A nanobody against the putative lipoprotein VirB7

The surface this nanobody covers consists mostly of loops, with a short stretch of strand alongside. It belongs to VirB7, a putative type IV secretion system lipoprotein from Flavobacteriaceae. All structures and binding effects described here come from prediction, not measurement.

Target sequence: MKKIFLLFFSLALLTSCSSDDDGGTSGDDKILGKWFVTEINNTGAFPIEINDCNRQSFIDFKSDFTADSALYAEENGECNVDNSENDDWSSLGDSRYRFVIPFEGIGAQAGRADFNADLTEFIFYPDFLAGQNTNIVFEKR

Starting binder sequence: QVQLQESGGGLVQAGGSLRLSCAASGNTDSIKFVGWYRQAPGKEREFVAAIIKTGITMYADSVKGRFTISRDNAKNTVYLQMNSLKPEDTAVYYCASNGLEYWGQGTQVTVSS

Structure prediction before any mutation:
Amino acid sequence: MKKIFLLFFSLALLTSCSSDDDGGTSGDDKILGKWFVTEINNTGAFPIEINDCNRQSFIDFKSDFTADSALYAEENGECNVDNSENDDWSSLGDSRYRFVIPFEGIGAQAGRADFNADLTEFIFYPDFLAGQNTNIVFEKR
Amino acid sequence: QVQLQESGGGLVQAGGSLRLSCAASGNTDSIKFVGWYRQAPGKEREFVAAIIKTGITMYADSVKGRFTISRDNAKNTVYLQMNSLKPEDTAVYYCASNGLEYWGQGTQVTVSS
Repeated sequence: MKKIFLLFFSLALLTSCSSDDDGGTSGDDKILGKWFVTEINNTGAFPIEINDCNRQSFIDFKSDFTADSALYAEENGECNVDNSENDDWSSLGDSRYRFVIPFEGIGAQAGRADFNADLTEFIFYPDFLAGQNTNIVFEKR
Repeated sequence: QVQLQESGGGLVQAGGSLRLSCAASGNTDSIKFVGWYRQAPGKEREFVAAIIKTGITMYADSVKGRFTISRDNAKNTVYLQMNSLKPEDTAVYYCASNGLEYWGQGTQVTVSS
């Protein structure tokens, strides 16, 4: 019974899934890929320090305008994933983006991303801290 | 949808205190972030203070030590306690939520010398 059922599911899924995946993509955007939060600068307004645990936190931007993110936090002396999500991101033009910052409770924020020449780092200037020189450094590994 | 309404503004002498309130209604369970912003005449809107769902608070350097943000979850209200007020704190104060998507109408604070 299970083997016959699996064969029918496999055939149905192959015929329906393989032919129509033509949704919009971000194709060649500089932000694509997995980026880790490694620094938060000018933290006067932002009381979070990067440490050995939370520097494992990341966001992985996919070409279909979704992103997987994970926040790592220390709990009882152990470093674990505290939260992981799949959410939308968008390009706003002029090197501006909107995405969920991998930090507890902040949610999606818009801002400017300044990429270095070899695309191994960008510095994010979030709009919600406008007038404060706070920035968040993301690194590709 | 979330609606935000500020109250508690007014005229106060330098060195005085005011408490602003930001009352939220509608889909309040979706609120992750509440921030206070201010805009003085001829200036751009600037960040003042924020509180996130986890209870972490944030303050602009210009208000740190003088202003305190707090939250009453039972009332769906965020407060900004403003102490040791200065004439440069004169502005319209706005609360905003969730990536600055929802804004109140603002409340005027005027600090006289």

Each chain is numbered sequentially, without an antibody numbering scheme. In the starting model, the binder's Phe33, Tyr37, Met58 and Leu100 gather around the target's Phe128. Binder Met58 also reaches the target loop containing Ala45 and Phe46, while Ile52 and Thr54 of CDR2 rest on the loop containing Glu104 and Gly105. Every mutant is made from the baseline, the best design up to that point, and compared with it.

1. With lysine 32 changed to histidine in CDR1 and isoleucine 52 to valine in CDR2, the binder is predicted to bind better. Lys32 only grazes the target's Gly105, whereas His32 rests against Gly107. Val52 keeps the contact with target Gly105 and adds Ile106. Compact side chains may suit this glycine-rich loop, whose backbone is open to close approach, although the two contributions cannot be separated. Both edits enter the baseline.

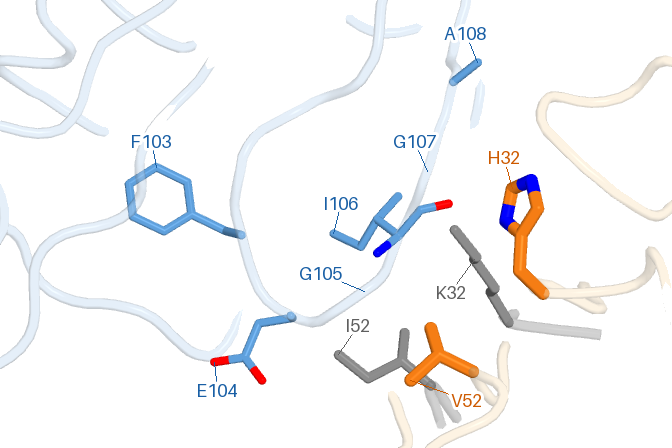
Lysine 32 to histidine and isoleucine 52 to valine beside target residues Phe103 to Ala108, with old side chains gray, new ones orange and the target blue. Here and below, any dashes link polar atoms that lie close in one sampled model; the text goes by what most predictions agree on, which may be fewer bonds.

2. The next mutant combines valine 52 to tryptophan with glycine 99 to glutamine in CDR3, and its computed binding is weaker. Trp52 hydrogen-bonds to the backbone of target Ile106 and reaches Phe128, but Gln99 gives up the hydrogen bonds that the glycine backbone makes with target Ala108 and Gln109. The binder shifts, and its His32 and Leu100 lose contact with the target's Gly107 and Phe128, respectively. The added bulk probably cannot be housed in the original pose, and neither edit is kept.

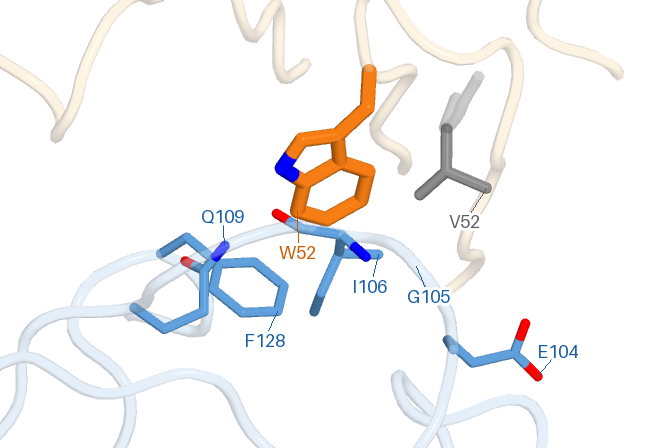
Valine 52 to tryptophan, with target Glu104, Gly105, Ile106, Gln109 and Phe128.

3. Carrying phenylalanine 33 to valine in CDR1, the binder is expected to bind worse than the baseline. Valine still meets the target's Phe128 and also touches Ile106. However, the framework loosens: binder Tyr37 stops packing against target Phe128, and binder Phe47 loses its backbone hydrogen bond to target Ala130. A short, branched side chain seems to support this hydrophobic cluster less well than the ring, so Phe33 stays.

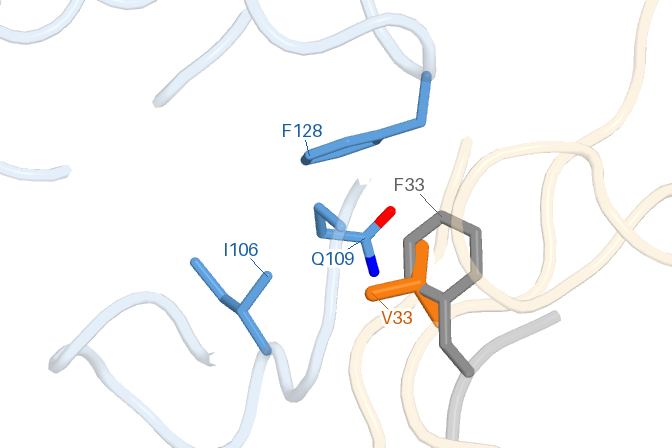
Phenylalanine 33 to valine, with target Ile106, Gln109 and Phe128.

4. Histidine 32 to glycine, together with glycine 99 to arginine, is predicted to make the binder attach less firmly. Gly32 has no side chain to lay against the target's Gly107 and merely brushes Gly105. Arg99 forfeits the backbone bonds to target Ala108 and Gln109 and finds no stable partner, perhaps in part because the target's own Arg98 is nearby. Either loss could account for the result, and the baseline stands.

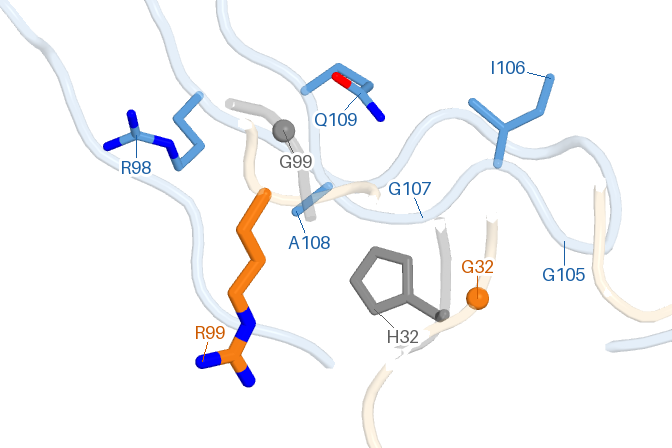
Histidine 32 to glycine and glycine 99 to arginine, with target Arg98 and Gly105 to Gln109.

5. With isoleucine 56 changed to asparagine and tyrosine 59 to tryptophan, both in CDR2, the modelled binder binds worse. Ile56 has only a marginal contact with target Glu104, and Asn56 has no lasting contact at all. Trp59 gains a backbone hydrogen bond with target Ala45, while binder His32 leaves target Gly107. The new bond apparently does not offset the losses, and both edits are dropped.

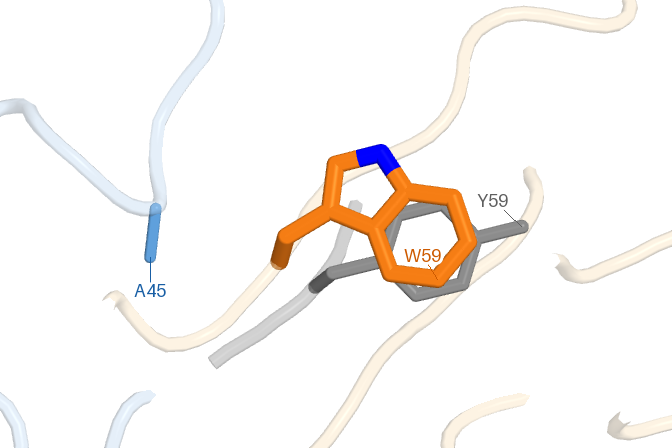
Tyrosine 59 to tryptophan, with target Ala45.

6. A mutant pairing phenylalanine 33 to methionine with methionine 58 to leucine in CDR2 is computed to bind about as strongly as the baseline. Met33 takes over the packing against target Phe128. Leu58 keeps methionine's contact with target Pro47 and extends to Ala45 and Phe46. Both positions remain sizeable and hydrophobic, which may explain the tolerance, though opposing effects could also cancel. The baseline is retained.

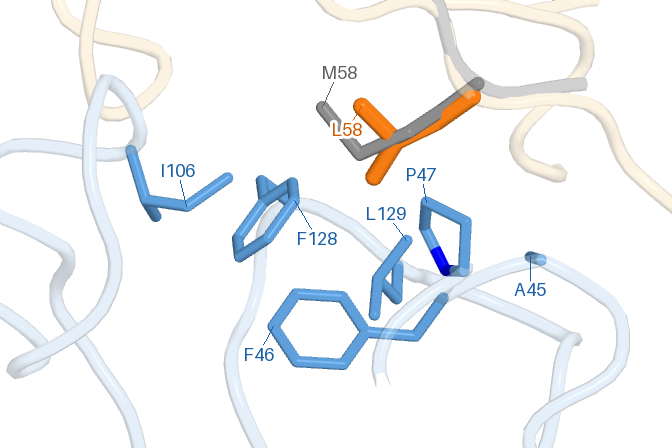
Methionine 58 to leucine, with target Ala45, Phe46, Pro47, Ile106, Phe128 and Leu129.

7. Carrying phenylalanine 33 to tyrosine and, in CDR3, asparagine 98 to glutamine, the binder is predicted to bind worse. Tyr33 still lies against the target's Phe128, and Gln98 trades faint contacts with target Arg98 and Ala108 for faint ones with Ile106 and Gln109. Binder His32 loses its contact with target Gly107. The added hydroxyl may be unwelcome in a nonpolar cluster, but the contacts do not settle the cause. Neither edit is adopted.

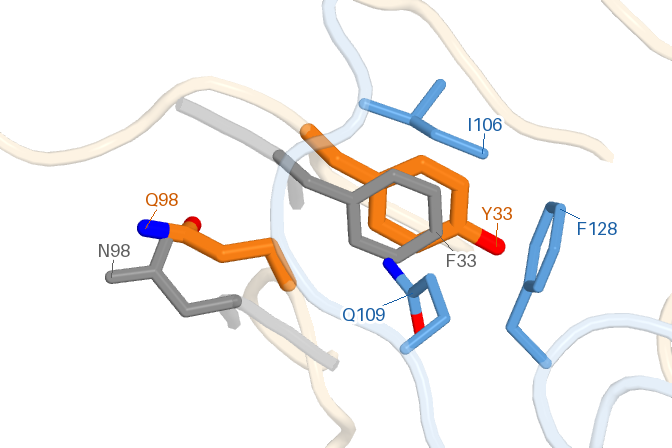
Phenylalanine 33 to tyrosine and asparagine 98 to glutamine, with target Ile106, Gln109 and Phe128.

8. With two CDR3 edits, glycine 99 to alanine and glutamate 101 to aspartate, the binder is expected to attach more firmly. Ala99 packs against target Gln109 in place of the glycine's backbone bonds to Ala108 and Gln109. Asp101 preserves the salt bridge to target Arg98 with a shorter side chain. Both replacements are less flexible than the originals and may lower the cost of ordering the loop, although neither is tested alone. Both are carried forward.

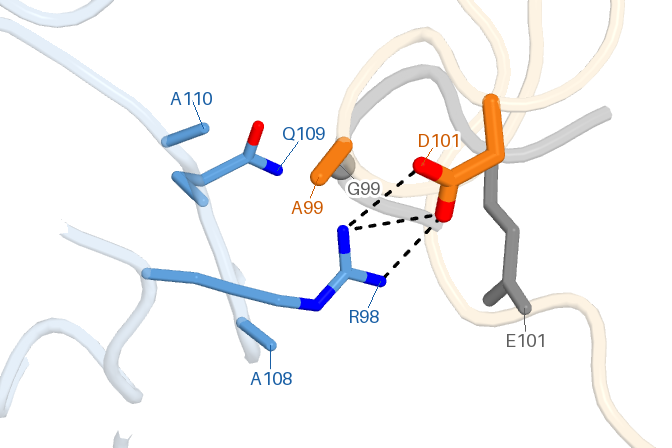
Glycine 99 to alanine and glutamate 101 to aspartate, with target Arg98, Ala108, Gln109 and Ala110.

9. With tyrosine 59 changed to histidine and leucine 100 to asparagine in CDR3, predicted binding worsens. Position 59 remains at the fringe of target Gly44 and Ala45. Leu100 sits against target Asp127 and Phe128, whereas Asn100 scarcely reaches them. Replacing a hydrophobic neighbor of that ring with a polar amide is the likelier cause, and the baseline is unchanged.

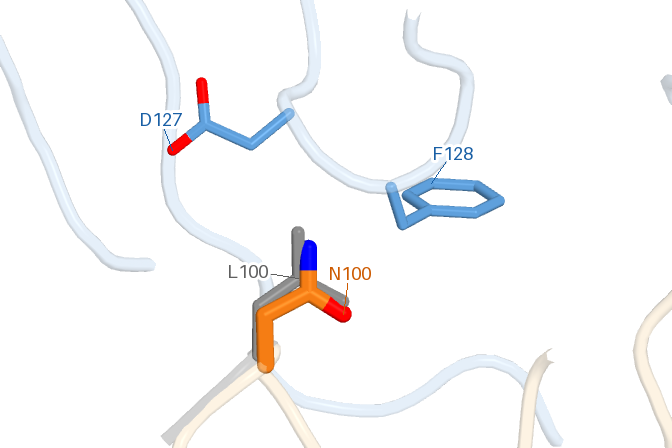
Leucine 100 to asparagine, with target Asp127 and Phe128.

10. Methionine 58 to aspartate, made alone, gives far weaker computed binding. In the current baseline, Met58 touches the target's Pro47, Ile106 and Phe128, bridging three loops. The mutant has no reliable pose, so its contacts cannot be described. A short carboxylate would presumably leave this space underfilled and bury a charge among nonpolar groups. Met58 stays.

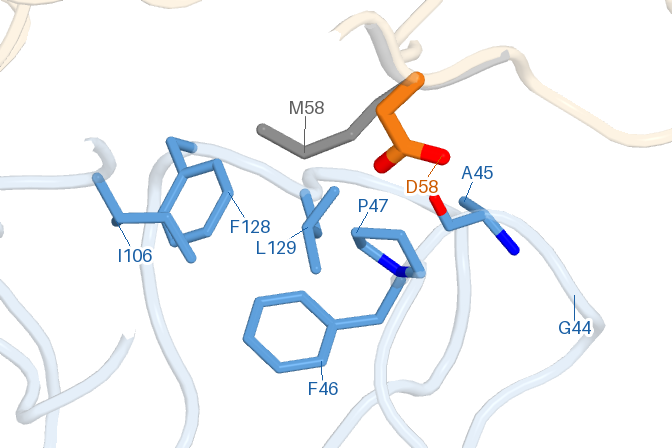
Methionine 58 to aspartate, superimposed on the baseline pose, with target Gly44 to Pro47, Ile106, Phe128 and Leu129.

11. Carrying isoleucine 56 to phenylalanine, the binder is predicted to bind better than the baseline. Isoleucine only skims the target's Pro47 and Glu104, while the ring packs against both and against Ile48. Nearby, binder Thr54 gains a hydrogen bond to the backbone of target Glu104, and binder Met58 moves from target Pro47 to Phe46. The larger, flat side chain appears to span two loops that isoleucine could hardly reach. Phe56 joins the baseline.

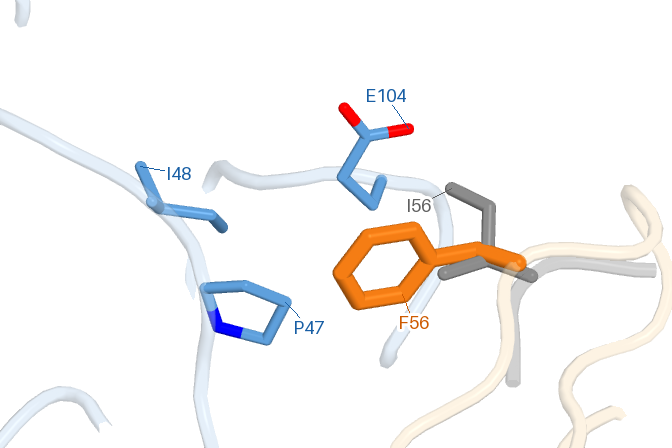
Isoleucine 56 to phenylalanine, with target Pro47, Ile48 and Glu104.

12. Phenylalanine 33 to serine, with alanine 99 to serine, is expected to make attachment far less firm. Ser33 still touches target Phe128 and hydrogen-bonds to the backbone of Gly105 and Ile106. Ser99 stays against target Gln109 and bonds to Arg98. Yet binder His32 loses the hydrogen bond it now makes to the backbone of target Ile106, and binder Phe47 loses its hold on target Ala45 and Ala130. New polar bonds, which must compete with water, seem a poor exchange for the ring's bulk. Both edits are discarded.

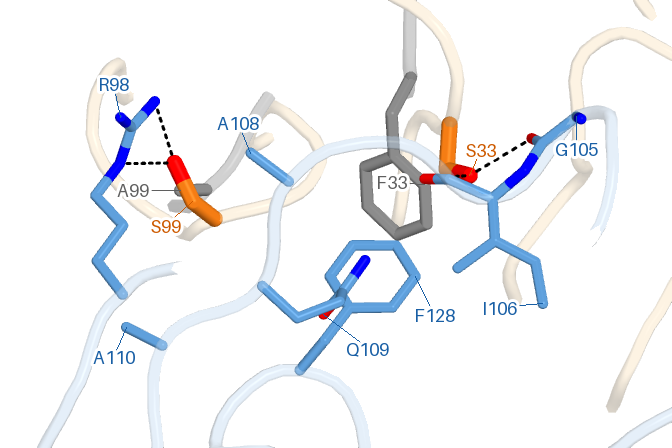
Phenylalanine 33 to serine and alanine 99 to serine, with target Arg98, Gly105, Ile106, Ala108 to Ala110 and Phe128.

13. With phenylalanine 33 changed to tyrosine and leucine 100 to glutamate, the modelled binder binds far worse. Tyr33 maintains contact with the target's Phe128, but Glu100 has no steady hold on that ring or on Asp127, whose like charge may repel it. The binder's His32 and Asn98 also lose hydrogen bonds to target Ile106 and Gln109, respectively. Glutamate is the stronger suspect, though tyrosine may contribute. The baseline stands.

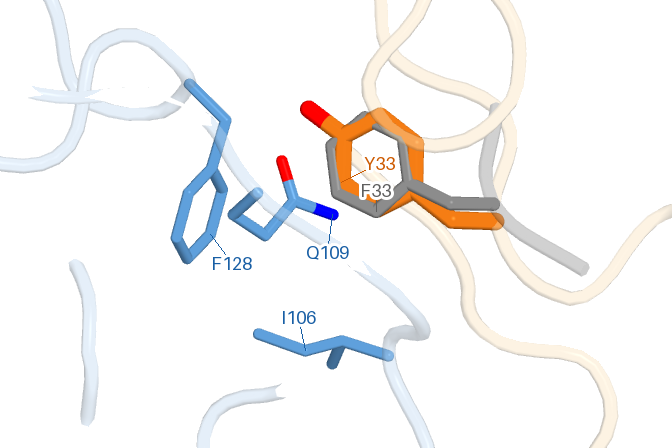
Phenylalanine 33 to tyrosine, with target Ile106, Gln109 and Phe128.

14. A mutant with histidine 32 to asparagine and alanine 99 to phenylalanine is computed to bind more weakly. Asn32 reproduces histidine's hydrogen bond to the backbone of target Ile106. Phe99 leaves target Gln109 for Arg98 and Ala108, and the backbone of binder Asn98 loses its bond to Gln109. The ring may push CDR3 out of position, in keeping with the earlier mutants bearing large residues here. Neither edit is kept.

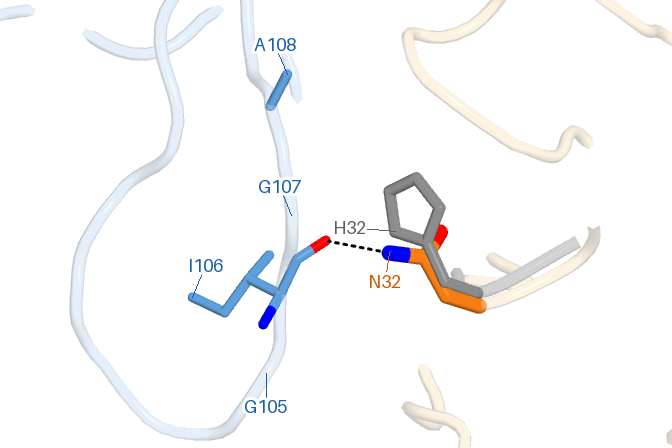
Histidine 32 to asparagine, with target Gly105 to Ala108.

15. Carrying phenylalanine 56 to glutamine, the binder is predicted to bind worse. Glutamine abandons the target's Pro47 and Ile48 and only brushes Glu104, and binder Thr54 loses its backbone partner there. This single edit supports the inference that position 56 needs a broad nonpolar face. Phe56 remains.

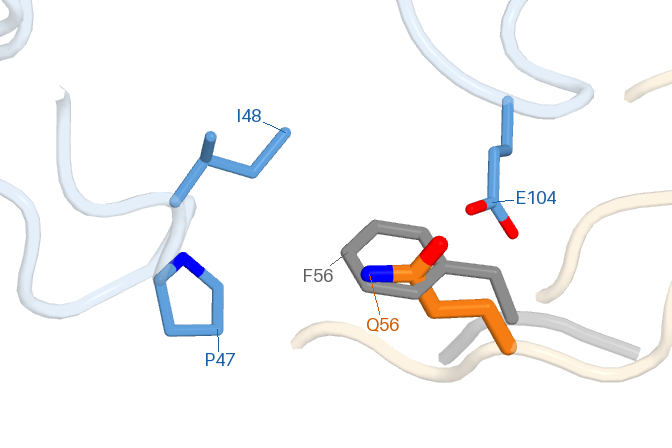
Phenylalanine 56 to glutamine, with target Pro47, Ile48 and Glu104.

16. With asparagine 98 changed to aspartate and leucine 100 to phenylalanine, the binder is expected to attach less firmly. Asp98 loses the backbone hydrogen bond to target Gln109 and makes only slight contact with target Arg98, despite their opposite charges. Phe100 preserves leucine's contacts with target Asp127 and Phe128, but binder His32 loses its bond to target Ile106. The fault could lie with either edit, and both are set aside.

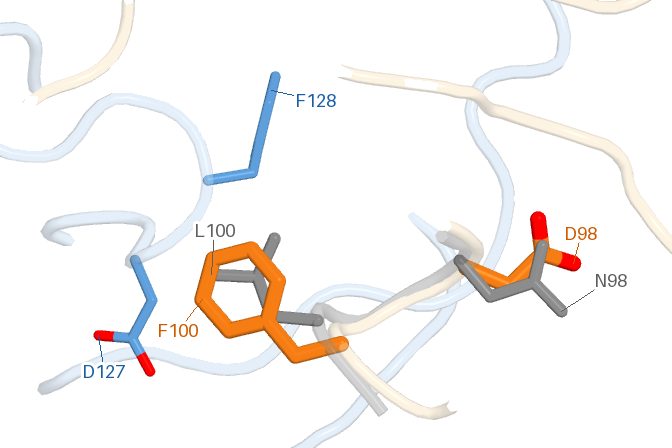
Leucine 100 to phenylalanine and asparagine 98 to aspartate, with target Asp127 and Phe128.

The best design overall is mutant 11, which differs from the start by His32, Val52, Phe56, Ala99 and Asp101. Its interface is modelled with confidence, and its predicted binding is far better than that of the starting binder.

Final binder sequence: QVQLQESGGGLVQAGGSLRLSCAASGNTDSIHFVGWYRQAPGKEREFVAAIVKTGFTMYADSVKGRFTISRDNAKNTVYLQMNSLKPEDTAVYYCASNALDYWGQGTQVTVSS

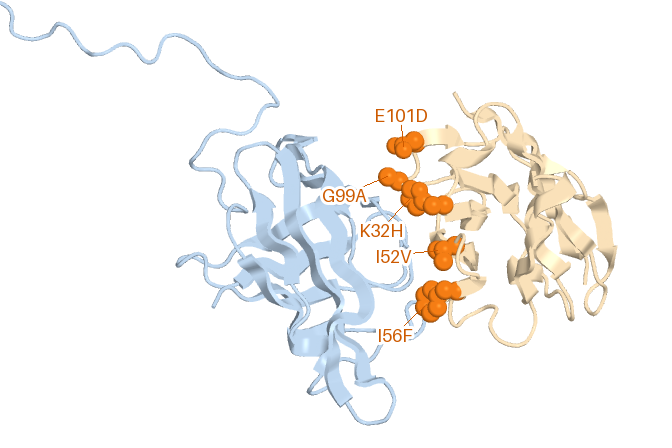
The whole final complex, with the target pale blue, the binder pale orange and side chains that differ from the start as orange spheres.

The predictions favor a hydrophobic enclosure around the target's Phe128, formed by binder Phe33, Tyr37, Met58 and Leu100, with framework Phe47 holding the adjoining Leu129, Ala130 and Gln132. Methionine at 33 and leucine at 58 are tolerated together. An aromatic ring at binder position 56 suits the surface of target Pro47, Ile48 and Glu104. Along the target's glycine-rich loop, the favored pairing is His32 with a compact Val52. In CDR3 it is a small Ala99 against target Gln109 with Asp101 facing target Arg98, alongside the retained Asn98.

The predictions most clearly disfavor aspartate at binder position 58, valine at 33 and glutamine at 56, each tested alone. Paired edits also argue, less directly, against serine or tyrosine at 33, polar or acidic residues at 100, and bulky ones at 52 or 99. In these models, additional hydrogen bonds do not make up for lost hydrophobic packing.